The target is an ABM domain-containing protein from Deinococcus.

Target sequence: MQVHYAEGKGEAARAALHAFLDALPGWPGFLGAELLLSPAQPELTLVASRWADEVPPVPVPDGVRAWVFQVQANR

Starting minibinder sequence: GSKKLSKEEKKELFDEYFPKLLAKAEEDPKKMRKLASEAVRKVDSGEISLDEFIVIFYALLFAYAVAMGSKGSPEYYTALFYEKLNQ

Predicted structure:
């Protein structure tokens, strides 16, 4: 299981990340996602998504940073 | 700009762009990153409004998803966009 994070700053990045979020359920292995806002950094938007296997080649919007983590443990 | 679009205007814009973007994504998926960057530049410069940007970006990402092996058909994504307009 892998977790993908996509983070952007500003109004255009937030709009792009909303569209990104809505495009994710169509990809194989999708388990769920959330679009998150930061109270401490109001311009920041983060989409966190969970995947059964490896994250597929989802199209990360330009100007958005992304990371993939392998789930090692849970509770 | 700050131009607001009605639900019908958003639907019409999506219907105009989605088939074109789908064809481009199927022809050359690498172009989709360039198109995404161009859309960001246009909204930042005010050439297109935020409402227009949102619609175009939905069409772009949905077209890319279809071309790259999503389970969703073009008809599925069109229906999904129409449902989002009602929320």
């Amino acid at each position: 299981m892998q977790v993908h994070y996509a983070e952007g700053k500003g109004e255009a990045a937030r709009a792009a990340l909303h569209a990104f979020l809505d495009a994710l359920p169509g990809w194989p292995g999708f388990l769920g996602a959330e679009l998150l806002l930061s109270p401490a950094q109001p311009e920041l938007t983060l989409v966190a998504s969970r995947w059964a296997d490896e994250v597929p080649p989802v199209p990360v919007p330009d100007g958005v940073r992304a990371w993939v983590f392998q789930v090692q443990a849970n509770r | 700009g700050s131009k607001k679009l009605s639900k019908e205007e958003k639907k019409e814009l999506f219907d105009e762009y989605f088939p074109k973007l789908l064809a481009k994504a199927e022809e050359d998926p690498k172009k989709m990153r360039k198109l995404a960057s161009e859309a960001v530049r246009k909204v930042d410069s005010g050439e297109i409004s935020l409402d227009e940007f949102i619609v175009i970006f939905y069409a772009l990402l949905f077209a890319y998803a279809v071309a790259m092996g999503s389970k969703g058909s073009p008809e599925y994504y069109t229906a999904l966009f129409y449902e989002k307009l009602n929320q």

All structures and outcomes described here are computational predictions of the binding interface, not measurements.

The first round makes the binder change Y58->E, replacing a helix 3 tyrosine that rests on target A19 and D22 and hydrogen-bonds to D22. Predicted affinity is far lower, and the starting design remains the parent. No reliable binding mode emerges, probably because glutamate removes the ring and brings a negative charge toward D22.

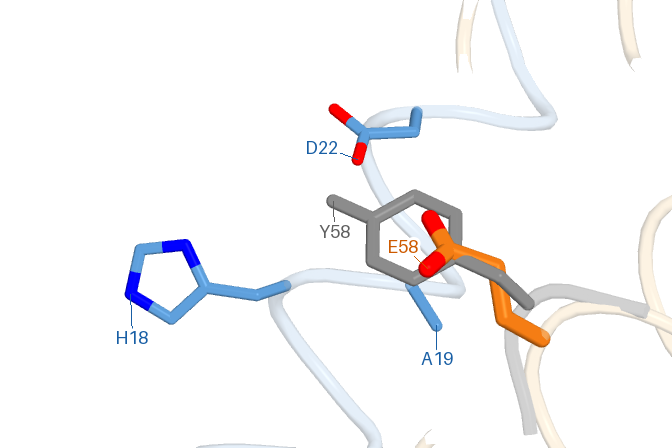
Binder change Y58->E, with the old side chain in gray, the new one in orange, and target H18, A19 and D22 in blue. Throughout, dashed lines are the polar contacts of just the one model drawn; the text follows the consensus of the predictions, so the two can differ.

F62->V/S70->D alters a phenylalanine lying against target D22 and A23 and a loop serine that hydrogen-bonds to the backbone of target G26. The pair is predicted to weaken binding and is dropped. The variant cannot be placed with confidence, and either the smaller side chain or the added charge could be responsible.

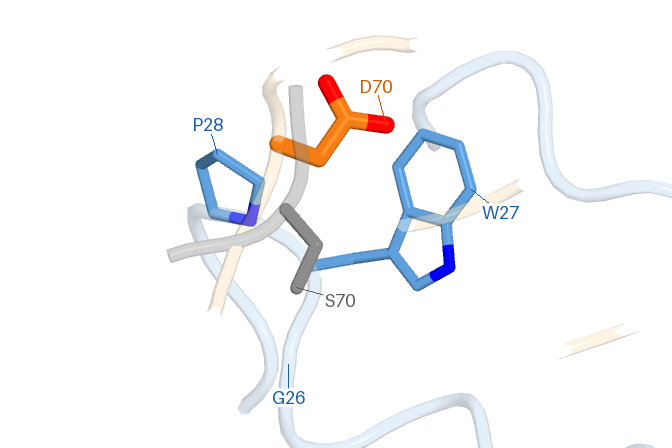
S70->D near target G26, W27 and P28, with the variant overlaid on the parent's pose.

In L61->Y/K84->R, the original leucine contacts target A19, F20 and P59, and the helix 4 lysine forms a salt bridge with target D22. This variant is a better predicted binder and becomes the parent. R84 keeps the salt bridge, while Y61 adds contact with target P61 and a hydrogen bond to the P59 backbone. This round alone cannot divide the credit.

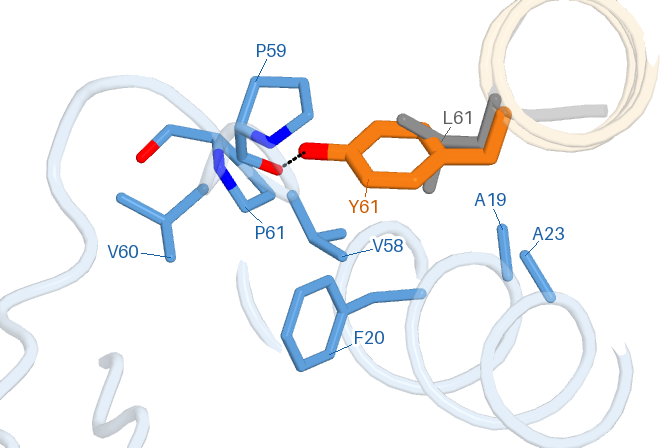
L61->Y among target A19, F20, P59 and P61.

Y61->L restores the leucine in place of that tyrosine, leaving R84 present. Predicted affinity is about the same, and the parent keeps Y61. Leucine still covers target A19, F20 and P59, so the tyrosine's extra contacts seem dispensable, and the preceding gain may owe more to R84.

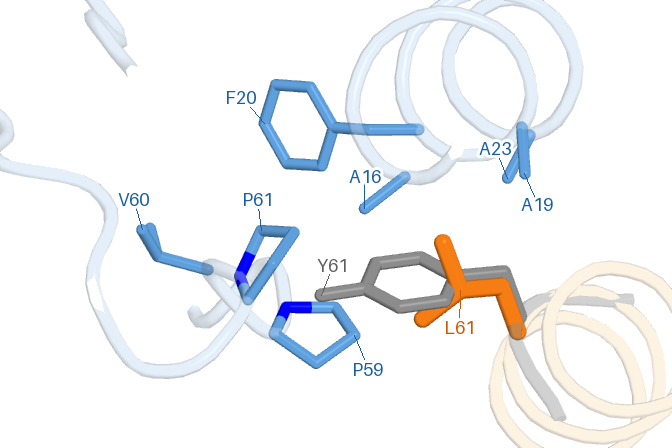
Y61->L among target A19, F20, P59 and P61.

V40->E/Y61->L combines the same reversal with a change to a helix 2 valine that grazes target D62. Binding is expected to be similar, and neither change is kept. E40 meets target P61 and D62 and hydrogen-bonds to the backbone of D62 and G63, but repulsion from the D62 side chain may cancel any benefit.

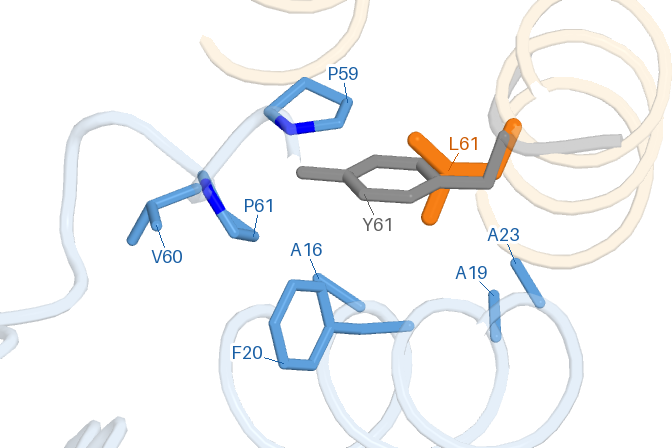
The Y61->L change of this pair, beside target A19, F20 and P59.

Y64->R/A65->E replaces a tyrosine that lies on target W27 and P59 and hydrogen-bonds to the P57 backbone, along with an alanine just touching target A23 and W27. The variant is expected to be a much weaker binder and is set aside. It has no dependable bound position, which suggests that this nonpolar patch does not suit the two charges together.

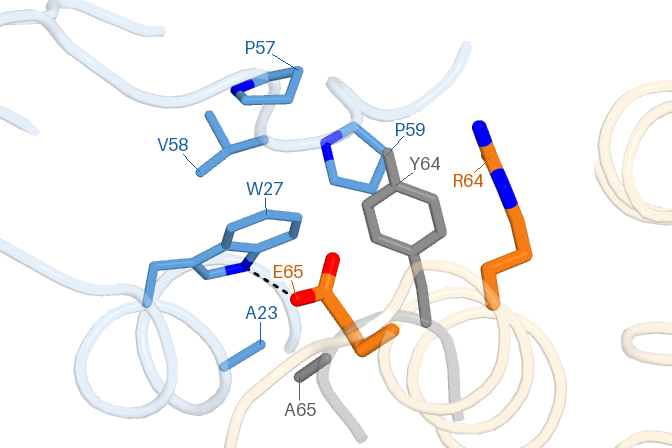
Y64->R/A65->E beside target A23, W27, P57 and P59.

The next round, I54->T, changes a helix 3 isoleucine that sits against target A15. It is predicted to strengthen binding greatly and is carried forward. The smaller, more polar threonine only brushes A15. Less bulk may let the helices settle together, but the contacts do not explain so large a gain.

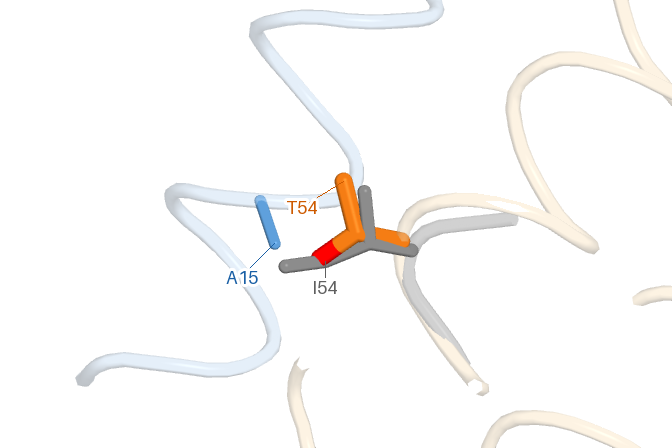
I54->T opposite target A15.

F57->Y/Y58->Q changes adjacent rings, the first touching target A16 and P61 and the second target A19 and D22. The result is a far poorer predicted binder, so the parent stands. Y57 keeps its partners, but Q58 loses D22, and binder V40 and Y64 slip off target D62 and W27, respectively. Loss of the ring at 58 is a plausible cause, though it is not isolated here.

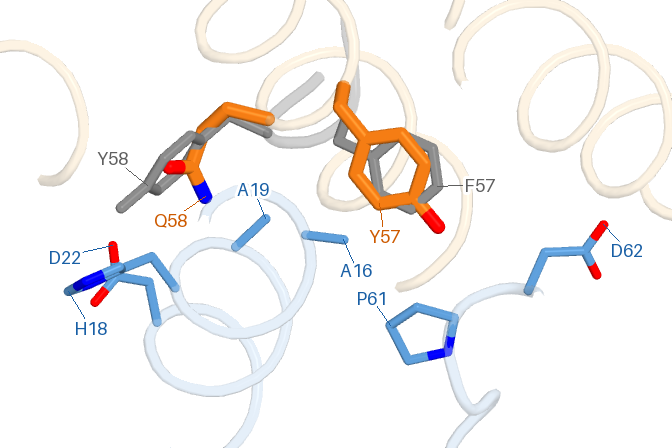
F57->Y/Y58->Q with target A16, A19, D22 and P61.

Y58->W puts a larger aromatic in place of the tyrosine on target A19 and D22. Predicted affinity is much lower, and tyrosine stays. Tryptophan still touches A19 and hydrogen-bonds to D22 but no longer lies against it. The site apparently depends on the shape of tyrosine as well as its ability to donate a hydrogen bond.

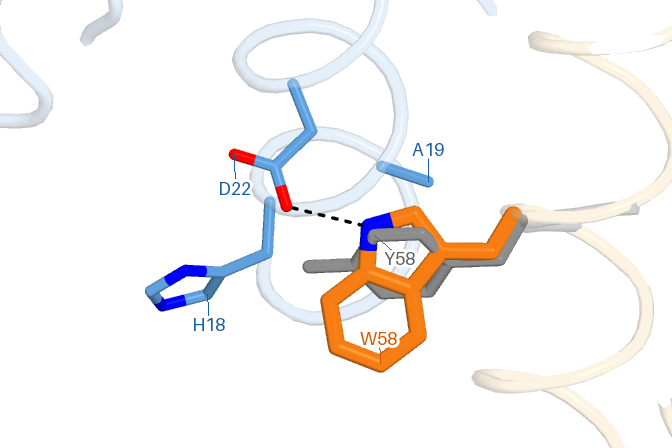
Y58->W beside target H18, A19 and D22.

Y61->F/L80->Y removes the hydroxyl bonded to the backbone of target P59 and enlarges a helix 4 leucine that scarcely reaches target D22. Together they are predicted to weaken binding sharply and are discarded. F61 loses that bond and its contact with target A23, while Y80 contacts and hydrogen-bonds to D22, and binder R84 loses its packing there. Since leucine serves at 61 without a hydroxyl, crowding by Y80 is a reasonable but unproven explanation.

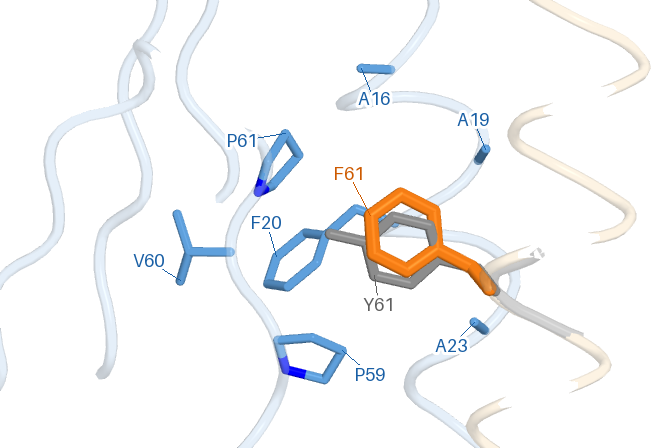
Y61->F among target A19, F20, A23, P59 and P61.

T54->A further shortens the side chain that brushes target A15. Predicted binding is essentially unchanged, and T54 is retained. Alanine touches A15 just as lightly, and binder Y58 gains a hydrogen bond to the backbone of target H18. Small size thus seems to matter more at 54 than the threonine hydroxyl.

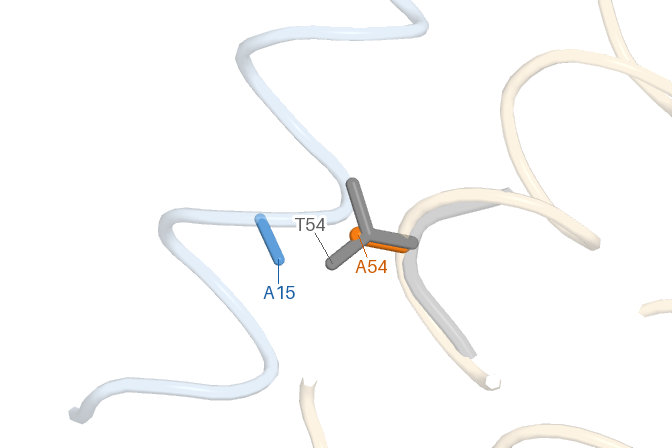
T54->A opposite target A15.

Y58->V/S70->N replaces the tyrosine on target A19 and D22 and the serine bonded to target G26. A much weaker binder is expected, and the parent is unchanged. No convincing complex forms in the model. Valine lacks the reach and hydroxyl of tyrosine, consistent with the other losses at 58, although N70 may contribute.

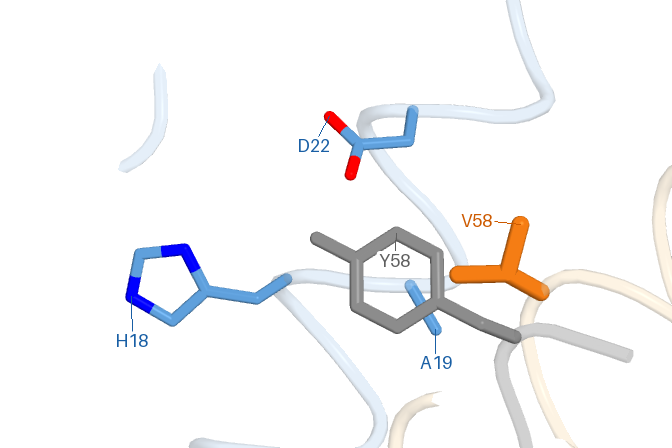
Y58->V beside target H18, A19 and D22.

Y77->N changes a helix 4 tyrosine that only skims target D22, A23 and G26. Predicted affinity is lower, so the change is left out. Asparagine makes no lasting target contact, and binder V40 loses its contact with target D62. The ring may help by supporting neighboring interface residues.

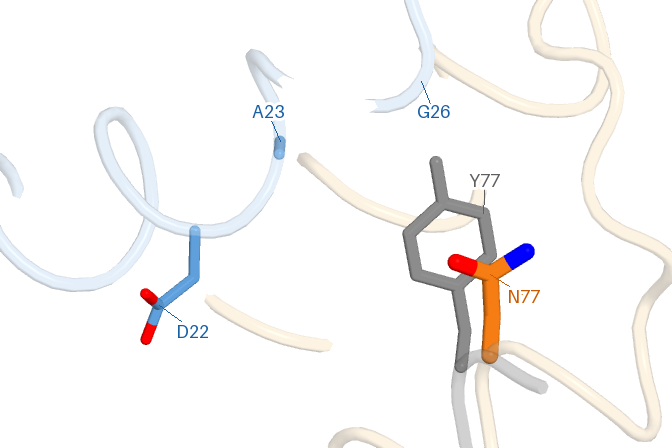
Y77->N near target D22, A23 and G26.

L50->M exchanges a leucine early in helix 3 that leans on target E11. This gives a poorer predicted binder and is not adopted. Methionine reaches both E11 and A12 of the target, yet binder Y61 loses contact with target A19. The longer chain may shift the helix at the expense of central packing.

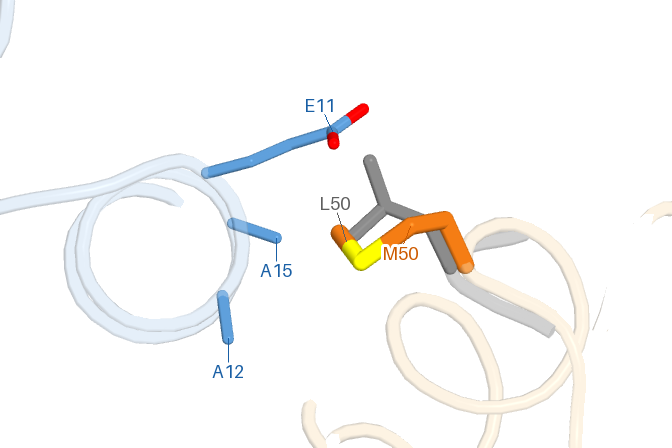
L50->M beside target E11, A12 and A15.

In helix 2, S37->N replaces a serine that hydrogen-bonds to target D62. Predicted affinity is higher, and the variant becomes the parent. Asparagine lies against D62 and bonds to both its side chain and its backbone. This fuller engagement appears to outweigh the packing lost between binder V40 and D62, and between binder Y61 and target P59 and P61.

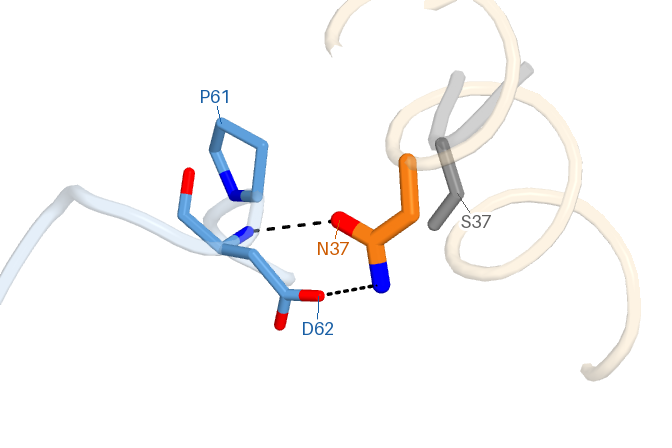
S37->N beside target P61 and D62.

L50->T puts a shorter, polar residue in place of the leucine on target E11. It is predicted to weaken binding, and leucine is kept. Threonine still meets E11, while binder T54 loses contact with target A15. A smaller nonpolar surface or threonine's lower preference for helices could account for the decline.

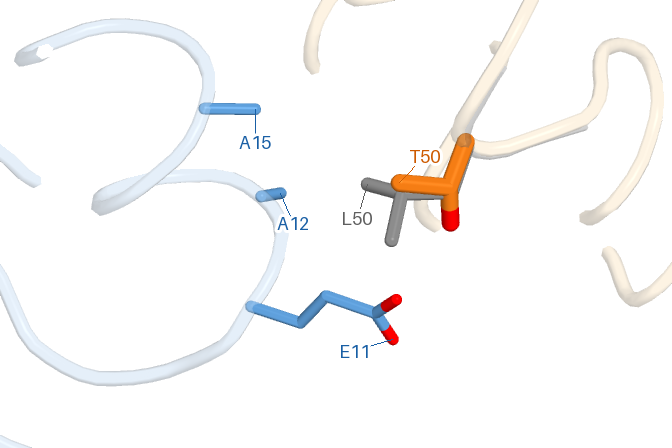
L50->T beside target E11, A12 and A15.

E12->R/G72->R changes two binder residues, in helix 1 and a loop, that have no persistent contact with the target. The variant is expected to be a stronger binder and takes over as the parent. R12 remains off the interface, R72 only grazes target G26, and binder T54 loses packing on target A15, so contacts do not explain the gain. A more positive binder may suit the acidic residues of the site, but neither change is tested alone.

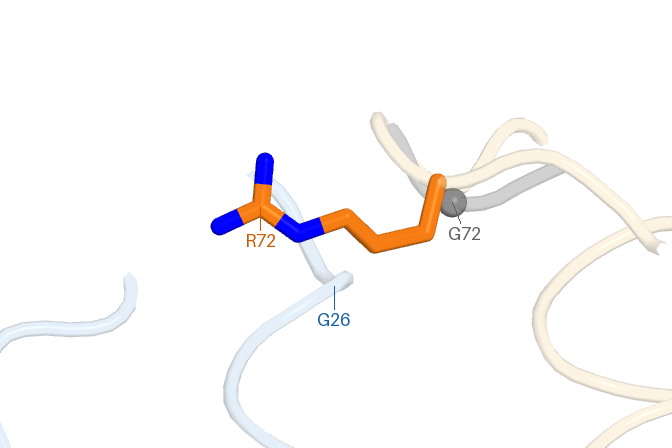
G72->R near target G26.

A65->G removes a methyl group that rests on target W27. Predicted affinity holds about level, and the parent keeps alanine. Glycine makes only slight contact with W27, perhaps at little cost because binder Y64 and M68 also cover that ring.

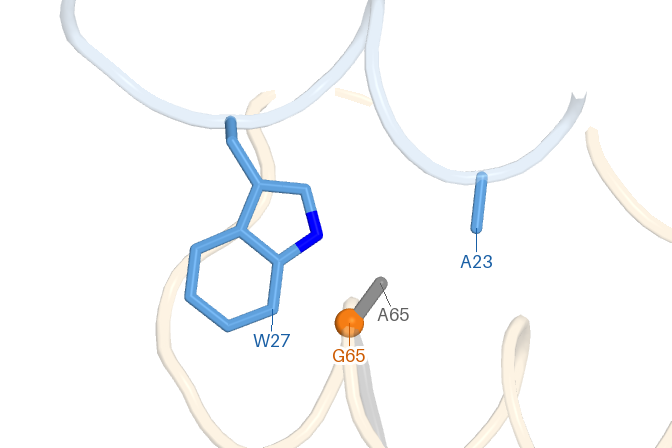
A65->G beside target A23 and W27.

N37->D/L50->P replaces the asparagine bonded to target D62 and the leucine on target E11. This is a far poorer predicted binder and is rejected. D37 keeps its packing and backbone bond but loses the side-chain bond and sets a negative charge beside D62. P50 has no stable target contact, although binder Y61 regains packing on target P59. Charge repulsion and distortion of the helix by proline may both contribute.

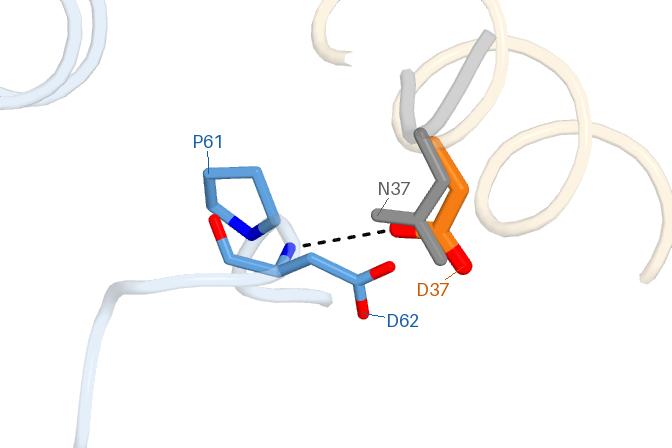
N37->D beside target P61 and D62.

The best design overall carries E12->R/S37->N/I54->T/L61->Y/G72->R/K84->R. It has a confidently modelled interface and is predicted to bind far more strongly than the starting design.

Final sequence: GSKKLSKEEKKRLFDEYFPKLLAKAEEDPKKMRKLANEAVRKVDSGEISLDEFTVIFYALYFAYAVAMGSKRSPEYYTALFYERLNQ

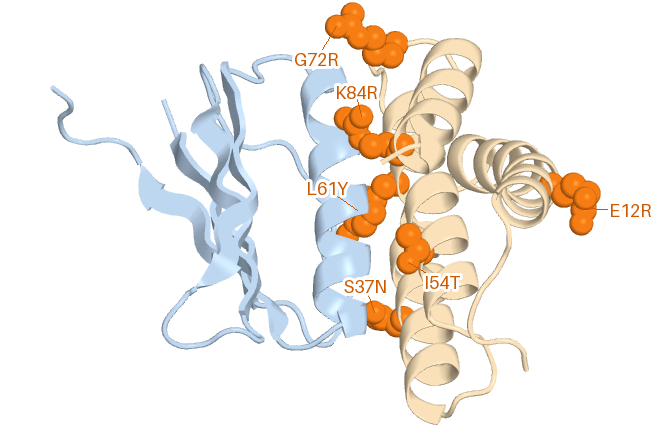
The final complex, with the target in pale blue, the binder in pale orange, and side chains that differ from the start as orange spheres.

The predictions favor a binder whose helix 3 lays nonpolar side chains across the target's alanine-rich helix and adjoining loops. Binder F53, F57 and F62 cover target A12, A15, A16 and A23, while binder Y64 and M68 cover target W27, with alanine or glycine at 65. Tyrosine is strongly preferred at binder position 58, where it both packs against and hydrogen-bonds to target D22. Elsewhere on that binder helix, 61 accepts tyrosine or leucine, 54 does best with a small residue such as threonine or alanine, and 50 favors leucine.

Around this core, the predictions favor polar partners for the target's acids: binder N37 for target D62, and binder R84 for target D22. They also support keeping binder Y77 and the S70 and K71 loop that bonds to target G26, and adding arginines at binder positions 12 and 72 as a pair. The clearest things to avoid in the binder are replacing Y58 or L50 and restoring isoleucine at 54. Paired changes also argue, less directly, against charges at 64 and 65, aspartate at 37, and tyrosine at 80.